The target was a carboxypeptidase regulatory-like domain-containing protein from Pirellulaceae, possibly just one domain of it.

Target sequence: MLSRSIRMGLLVLATLVLCGCNAQDGLQRASVDGTVTVDGVPVEMGSITFIPTDGTIGPATGGKIVDGKYQIHASDGPVPGQHLVQIMGRRGTGKFKQEKLEGEIVNTEIIEEMVPKKYRGKSELKHKVQAGTNTLNFDLTTDD

Starting minibinder: MDEDDFLDFLMYAIVFIDFSDDLELVEFLFVNAERIAYEFLKKFKDEESKKKAKSILELLKRRYEKKLKR

In silico complex, binder last:
């Protein structure tokens, strides 16, 4: 009597395996999207990188940050597991300086606030990526 | 340039490649960044940092290759 239950179980497993083969390189990859801010100000342009760590095996992955938002599609997203998160980019300061442009004085926003070094190459940010879809928001700070 | 500054350099190169529309400049940056990266990786003292740098360098290469397809 085991043969019917085993055959039904095998069909379910085979179907799940086929659905899971959407990854181009045979890896089960997740999607990740979310927001990135520094002191509440969106990262205007940057990059977010997920590096497998703590026993997670897979390639580093990432996506670009535009106006504080990023999206990494599953086709090239991180494998499930623990990842080190690195963030590079810049944000506006909300502060302005006067410049002379074409003979007129204008107020120009000071754009140069890089994401703090503690979140870049030497980042200690870690997050566990779940299978499927992840929404991960990063509210970073410049706290000293 | 220490190891942390080098990691920042690689991440900054990724940002540049992602946002630039000047493919000749993107190629120039990538070729030089890859050359500098291979030379600097020989000098890493810490094996954990070396693994991170190699992973980020591989990502940089994939972002460059994607840029060429667009």
């Amino acid at each position: 009597m085991l043969s019917r239950s085993i055959r039904m179980g095998l069909l379910v497993l085979a179907t799940l395996v086929l659905c899971g083969c959407n990854a181009q390189d045979g890896l089960q990859r997740a999607s990740v999207d979310g927001t990135v801010t520094v002191d509440g100000v969106p990262v205007e342009m940057g990059s977010i990188t997920f590096i497998p760590t703590d026993g997670t095996i897979g390639p580093a992955t990432g996506g670009k940050i535009v106006d504080g938002k990023y999206q990494i599609h599953a086709s090239d997203g991180p494998v499930p597991g623990q990842h080190l998160v690195q963030i590079m980019g810049r944000r506006g300061t909300g502060k302005f300086k006067q410049e002379k442009l074409e003979g007129e004085i204008v107020n120009t926003e000071i754009i140069e606030e890089m994401v703090p070094k503690k979140y870049r190459g030497k980042s200690e940010l870690k997050h566990k990526v779940q299978a499927g879809t992840n929404t991960l928001n990063f509210d970073l700070t410049t706290d000293d | 340039m220490d190891e942390d500054d080098f990691l920042d350099f690689l991440m900054y190169a990724i940002v540049f490649i992602d946002f630039s529309d000047d493919l000749e400049l993107v190629e120039f940056l990538f070729v030089n960044a890859e050359r500098i990266a291979y030379e600097f990786l020989k000098k890493f003292k810490d094996e954990e940092s070396k693994k991170k740098a190699k992973s980020i360098l591989e990502l940089l290469k994939r972002r460059y290759e994607k840029k060429l397809k667009r």

All structures here were generated by a model, and their binding effects were predicted rather than measured.

## Mutant 1: F19Y/R63Y

The thing to know about F19Y/R63Y is that it greatly weakened the predicted interaction, so the starting design remained the running best. The binder's Phe19, in helix 1, had rested against the target's Met45, Gly46, Lys64 and Val66. Tyr19 hydrogen-bonded to the target's Ile65 backbone but lost Gly46 and Val66, while Tyr63, in helix 3, bonded to the backbone of target Gly62 and Gly63. The new bonds apparently could not make up for poorer packing.

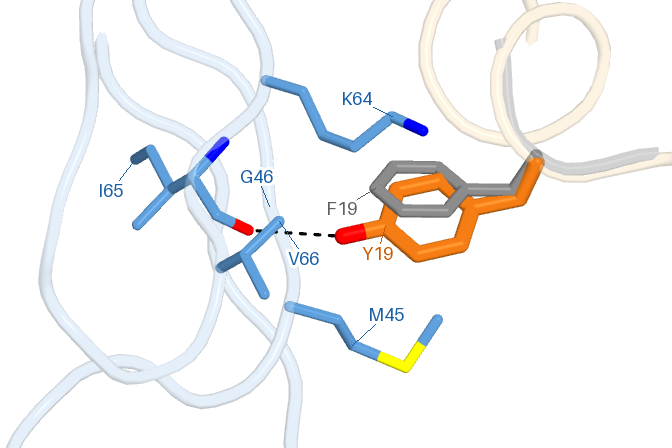
F19Y, with the old side chain gray, the new one orange, and the target's Met45, Gly46, Lys64, Ile65 and Val66 blue. Each close-up shows one of several predicted models, with close polar atoms joined by dashes; a bond that most other predictions lack is treated as absent in the text.

## Mutant 2: F19M/R63N

On the matter of F19M/R63N, predicted binding suffered badly, and both swaps were dropped. The binder's Met19 also lost the target's Gly46 and Val66, Asn63 found no lasting partner, and the whole binder shifted. This patch may prefer a flat, nonpolar ring, although position 63 changed in both mutants too.

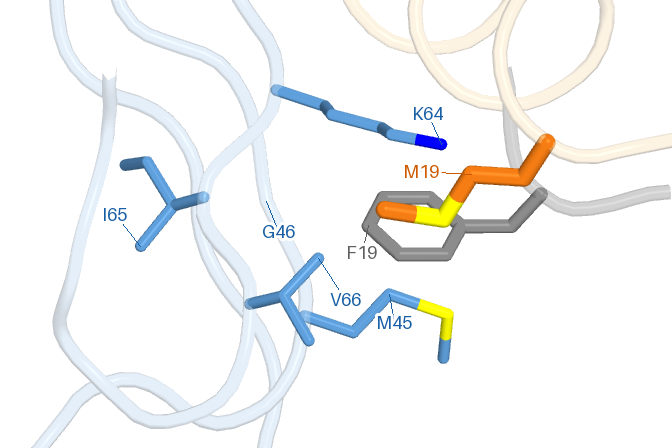
F19M beside the target's Met45, Gly46, Lys64 and Val66.

## Mutant 3: L7F/L59Y

Under L7F/L59Y, the modelled interface became stronger, and this mutant became the running best. In helix 3, the binder's Leu59 had touched the target's Thr49 and Thr61. Tyr59 kept both, reached Ala60 and Gly62, and hydrogen-bonded to the backbone of Gly62 and Gly63. Glycines leave backbone accessible, which plausibly suits a ring tipped with a hydroxyl. The binder's Phe7 met the target's Gly121 just as leucine had, and its share of the gain was not isolated.

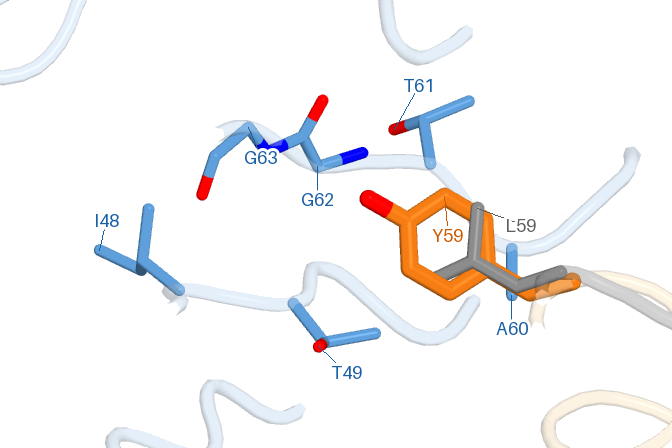
L59Y among the target's Thr49, Ala60, Thr61, Gly62 and Gly63.

## Mutant 4: D18L/S55K

Predicted affinity following D18L/S55K, with the running best as reference, was roughly maintained, and neither swap was kept. The binder's Leu18 preserved Asp18's packing and backbone hydrogen bond with the target's Lys64, suggesting that the negative charge was dispensable. The binder's Ser55 had only grazed the target, and Lys55 bonded to the backbone of target Gly58, with no net benefit.

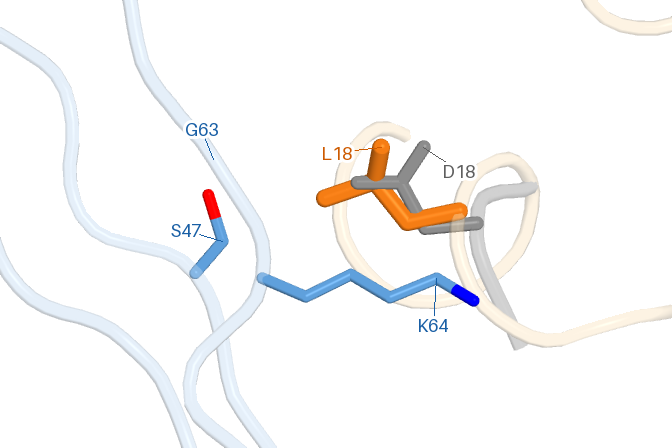
D18L near the target's Ser47, Gly63 and Lys64.

## Mutant 5: F40Y/I56H

The predicted verdict on F40Y/I56H was much weaker binding, so it was set aside. Binder position 40, in helix 2, had no stable contact with the target either way. The binder's His56 still touched the target's Ile51, as Ile56 had, and gained a hydrogen bond to Gln86, but the binder's Lys52 lost its hold on both. A polar ring may have fitted this nonpolar spot poorly.

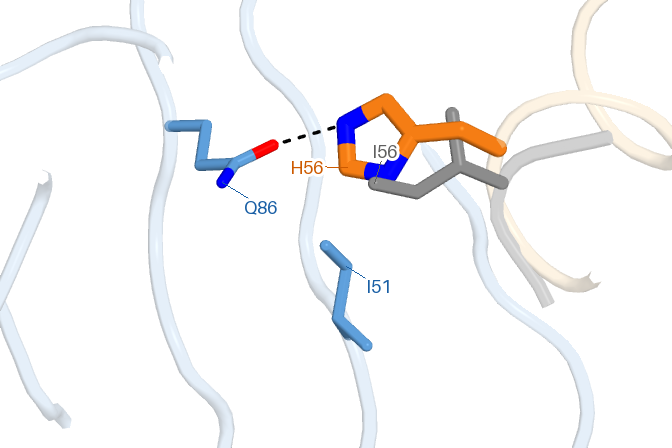
I56H with the target's Ile51 and Gln86.

## Mutant 6: D18L/I56H

D18L/I56H was predicted to weaken the interaction sharply and was also discarded. The binder's Leu18 stayed against the target's Lys64. His56 again bonded to the target's Gln86, while the binder's Lys52 came away from target Ile51 and Leu84. Since D18L had been tolerated earlier and I56H had now accompanied a large drop with different partners, histidine was the likely cause.

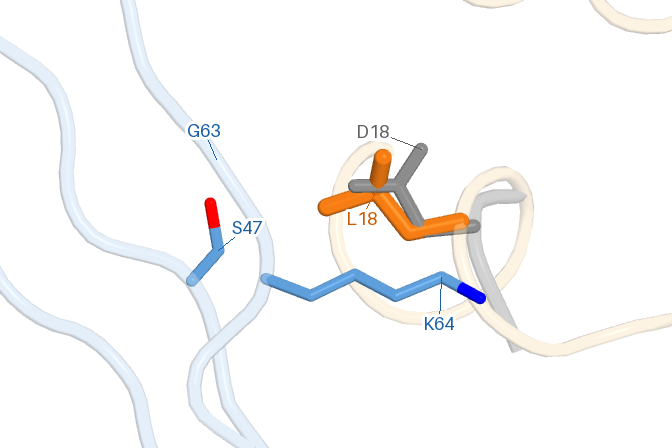
D18L alongside the target's Ser47, Gly63 and Lys64.

## Mutant 7: Y12E/R62Y

With Y12E/R62Y, predicted binding improved, and both swaps joined L7F/L59Y in the running best. The binder's Glu12 settled against the target's Met88, which Tyr12 had only brushed. In helix 3, Arg62 had bonded to the target's Ala60 backbone, whereas Tyr62 leaned on the target's Asp76 and hydrogen-bonded to it. A hydroxyl is a natural donor for a carboxylate, but either swap could have supplied the gain.

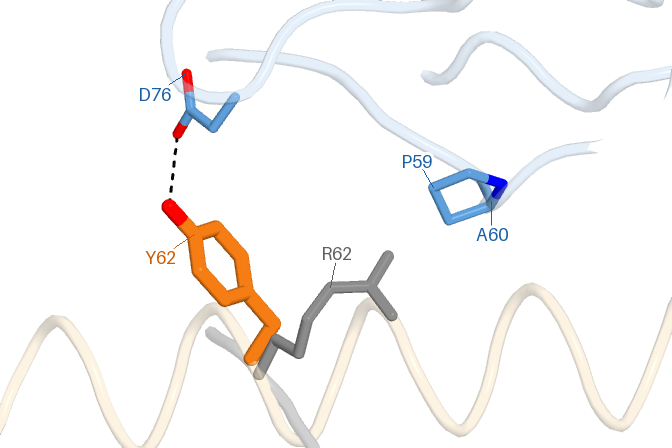
R62Y near the target's Pro59, Ala60 and Asp76.

## Mutant 8: D8E/Y59H

Under D8E/Y59H, the computed interface became weaker, and the running best stood. The binder's Glu8 retained Asp8's salt bridge with the target's Arg120 but lost its hydrogen bond to the Gly121 backbone. The binder's His59 lost the target's Thr49 and the bonds to Gly62 and Gly63, probably because it lacked tyrosine's reach.

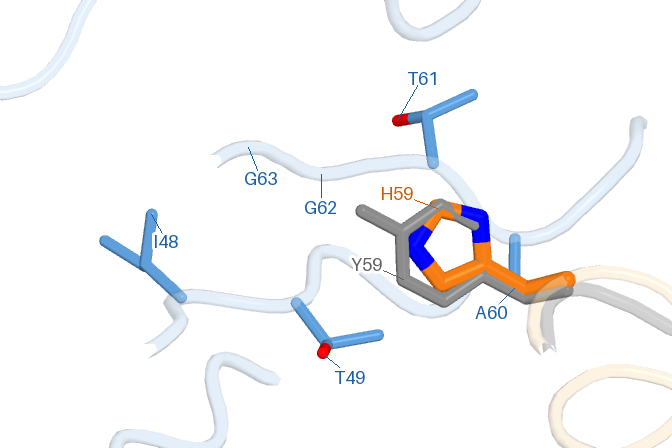
Y59H beside the target's Thr49, Ala60, Thr61, Gly62 and Gly63.

## Mutant 9: F7L/M11Q

Following F7L/M11Q, predicted affinity decreased against the running best, so neither swap stayed. The binder's Leu7 still touched the target's Gly121. In helix 1, Met11 had spanned the target's Gln86, Ile87, Met88 and Arg120, but Gln11 lost Ile87 and Arg120. An amide may be a poor substitute for methionine's greasy tip, though undoing L7F could also have contributed.

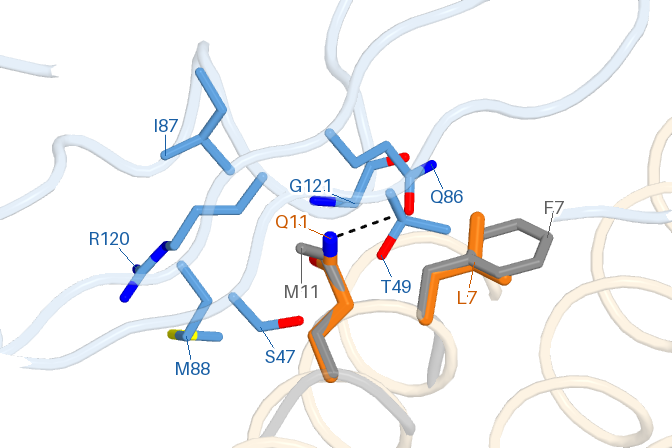
M11Q and F7L with the target's Gln86, Ile87, Met88, Arg120 and Gly121.

## Mutant 10: E12Y/Y59L

For E12Y/Y59L, the computed verdict was worse binding, and these reversions were not kept. The binder's Tyr12 touched the target's Met88, as Glu12 had, and added a hydrogen bond to Glu113. Leu59, however, gave up the target's Gly62 and the backbone bonds that tyrosine had made. That again suggested a role for Tyr59, without isolating it.

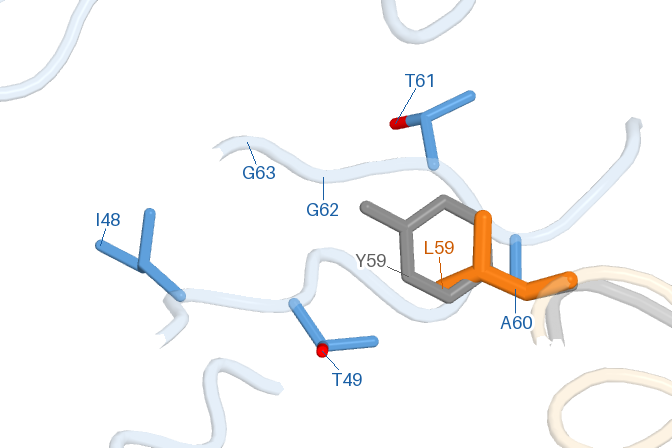
Y59L against the target's Thr49, Ala60, Thr61, Gly62 and Gly63.

## Mutant 11: K52Y/S55A

The thing to know about K52Y/S55A is that it left the predicted interaction about the same, so the running best was unchanged. The binder's Tyr52 kept Lys52's contacts with the target's Ile51 and Leu84, and traded hydrogen bonds to Gln86 and Gly121 for one to Thr53. The binder's Ala55 nestled against target Ile51. Lysine's particular bonds seemed replaceable.

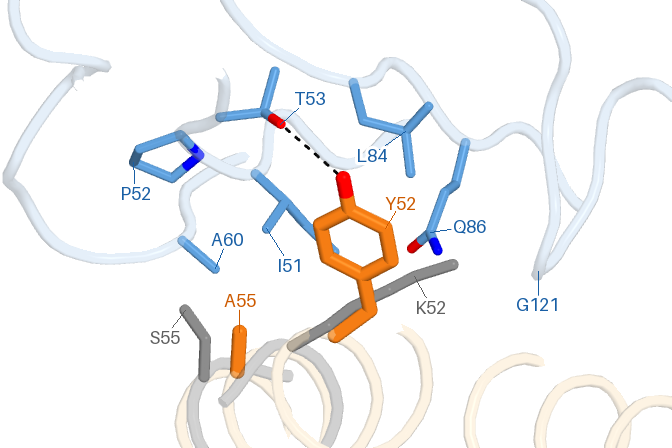
K52Y and S55A around the target's Ile51, Thr53, Leu84 and Gln86.

## Mutant 12: D8T/I14Y

On the matter of D8T/I14Y, predicted binding fell steeply, and the pair was dropped. No reliable bound arrangement emerged, so the new contacts were unknown. Threonine could not reproduce the salt bridge from the binder's Asp8 to the target's Arg120. Tyrosine also added bulk where the binder's Ile14 had just skimmed target Ser47, and either change could have been responsible.

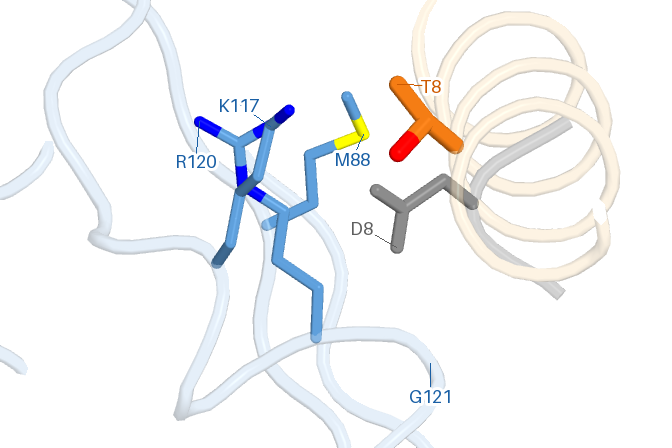
D8T near the target's Lys117, Arg120 and Gly121.

## Mutant 13: V15A/Y62F

Under V15A/Y62F, the modelled interface weakened, and neither swap was carried forward. In helix 1, the binder's Val15 had sat snugly against the target's Gly46, Ser47 and Met88, and the smaller alanine hardly reached that surface. The binder's Phe62 stayed beside target Asp76 but had no hydroxyl to bond with it. The salt bridge between binder Asp8 and target Arg120 disappeared as well.

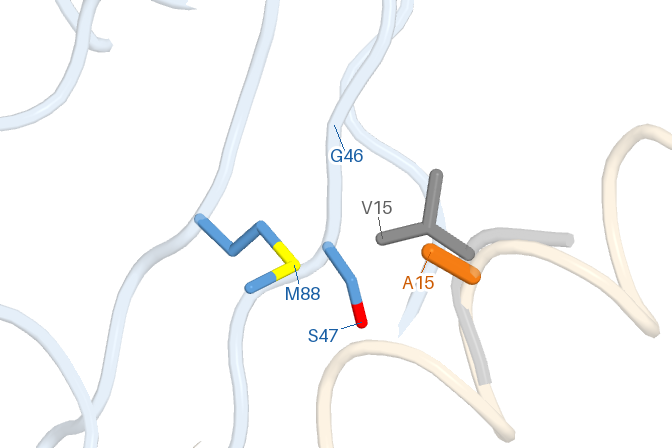
V15A facing the target's Gly46, Ser47 and Met88.

## Mutant 14: D8V/M11L

Predicted affinity following D8V/M11L dropped far below that of the running best, which was retained. The binder's Val8 touched the target's Met88 but lost the salt bridge to Arg120 and the bond to Gly121. Leu11 kept most of methionine's contacts, missing only target Ile87. The lost charge pairing looked like the larger cost, though the branched leucine may have added to it.

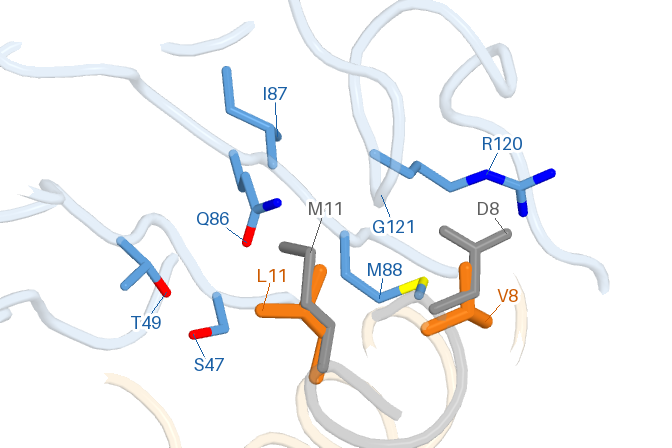
M11L and D8V with the target's Ile87, Met88, Arg120 and Gly121.

## Mutant 15: V15Q/F19M

The predicted verdict on V15Q/F19M was far poorer binding, and it went no further. The binder could not be placed on the target with confidence. Its Val15 and Phe19 had together covered the surface around the target's Gly46, so adding a polar side chain while removing the ring plausibly disrupted that shared patch.

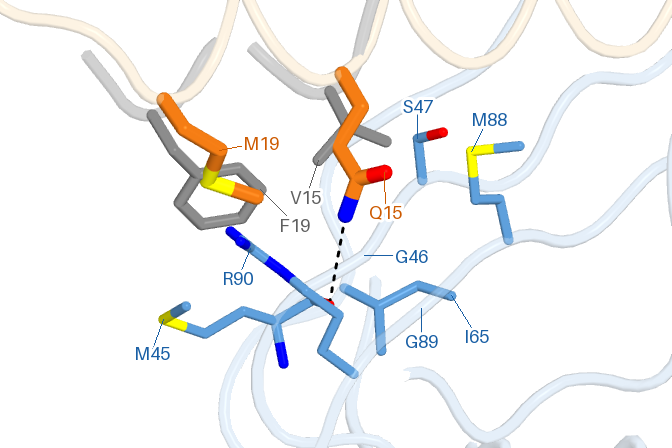
F19M and V15Q near the target's Met45, Gly46, Ser47 and Met88.

## Mutant 16: M11S/Y59S

M11S/Y59S greatly weakened the computed interaction and was left behind. Of methionine's partners on the target, the binder's Ser11 kept only Met88. Ser59 hydrogen-bonded to the target's Thr49 but lost tyrosine's broad footprint. New salt bridges, from binder Glu3 to target Lys122 and binder Asp8 to target Lys117, evidently did not compensate for shrinking both side chains.

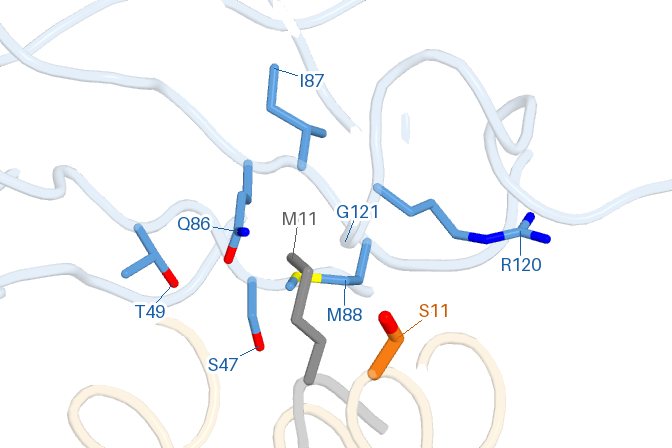
M11S beside the target's Gln86, Ile87, Met88 and Arg120.

## Mutant 17: D18I/I56R

With D18I/I56R, predicted binding suffered heavily, and the running best held. The bound position was too uncertain for contacts to be read. The binder's Asp18 had touched the target's Lys64, and Ile56 its Ile51. Since leucine had been tolerated at binder position 18, the long, charged Arg56 was the likelier problem, echoing the histidine mutants.

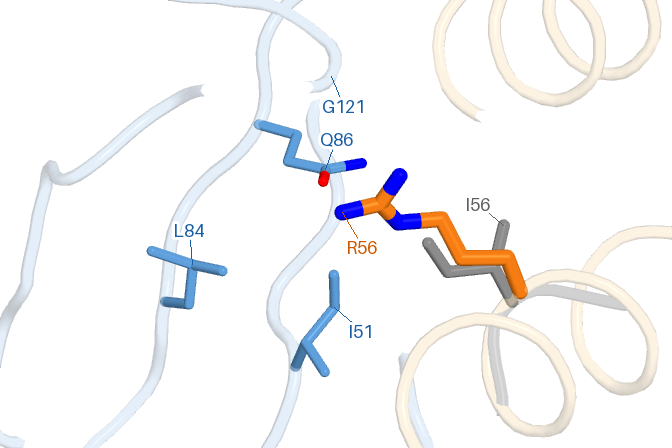
I56R laid onto the earlier design's pose, near the target's Ile51, Leu84 and Gln86.

## Mutant 18: K52L/Y62N

Under K52L/Y62N, the predicted interface became neither clearly stronger nor weaker, and the swaps were not adopted. The binder's Leu52 kept the target's Ile51 and Leu84 without lysine's hydrogen bonds, while Asn62 lost target Asp76. New contacts from binder Glu3 and Phe7 to target Lys122 may have offset this. Either way, Tyr62 did not appear essential.

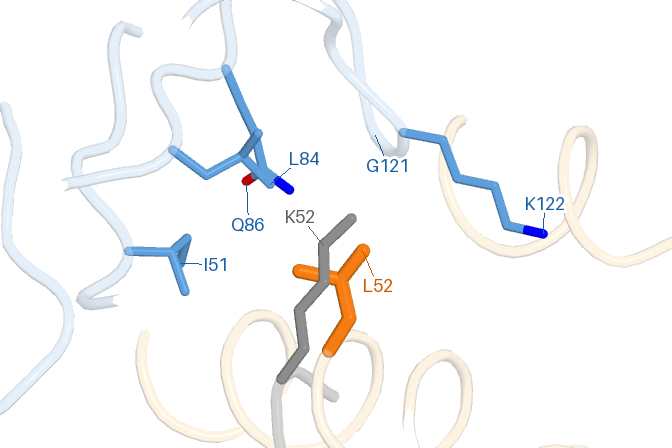
K52L among the target's Ile51, Leu84, Gln86 and Gly121.

## The final design

The best design overall was mutant 7, carrying L7F/Y12E/L59Y/R62Y. It was predicted to bind far better than the start, with a confidently modelled interface.

Final sequence: MDEDDFFDFLMEAIVFIDFSDDLELVEFLFVNAERIAYEFLKKFKDEESKKKAKSILEYLKYRYEKKLKR

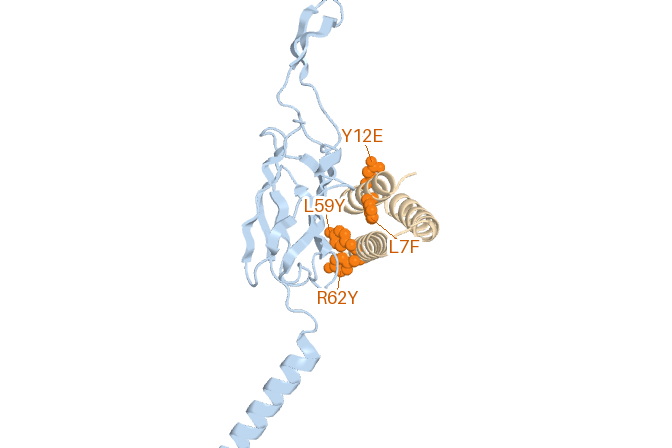
The final complex, with the target pale blue, the binder pale orange and the side chains that differ from the start as orange spheres.

## What this target wanted

The predictions favored nonpolar packing against the target's strands, with a few well-placed polar bonds, though paired swaps left individual roles as inferences. On binder helix 1, that meant an acidic Asp8 for the target's Arg120, a flexible Met11 across Gln86 to Met88, a compact Val15 over Gly46 and Ser47, and an aromatic Phe19 by Met45 and Val66. On helix 3, it meant a nonpolar Ile56 against the target's Ile51, and Tyr59 reaching from Thr49 to the backbone of Gly62 and Gly63.

The binder's Phe7, Glu12 and Tyr62 arrived with predicted gains, but their separate value stayed uncertain. Positions 18, 52 and 55 tolerated some variety, with both replacements at 52 preserving contact with the target's Ile51 and Leu84.

The predictions argued against removing the charge at binder position 8, shrinking 11, 15 or 59, and putting polar side chains at 11, 15, 19 or 56. An extra hydrogen bond was seldom worth disturbing the packing around it.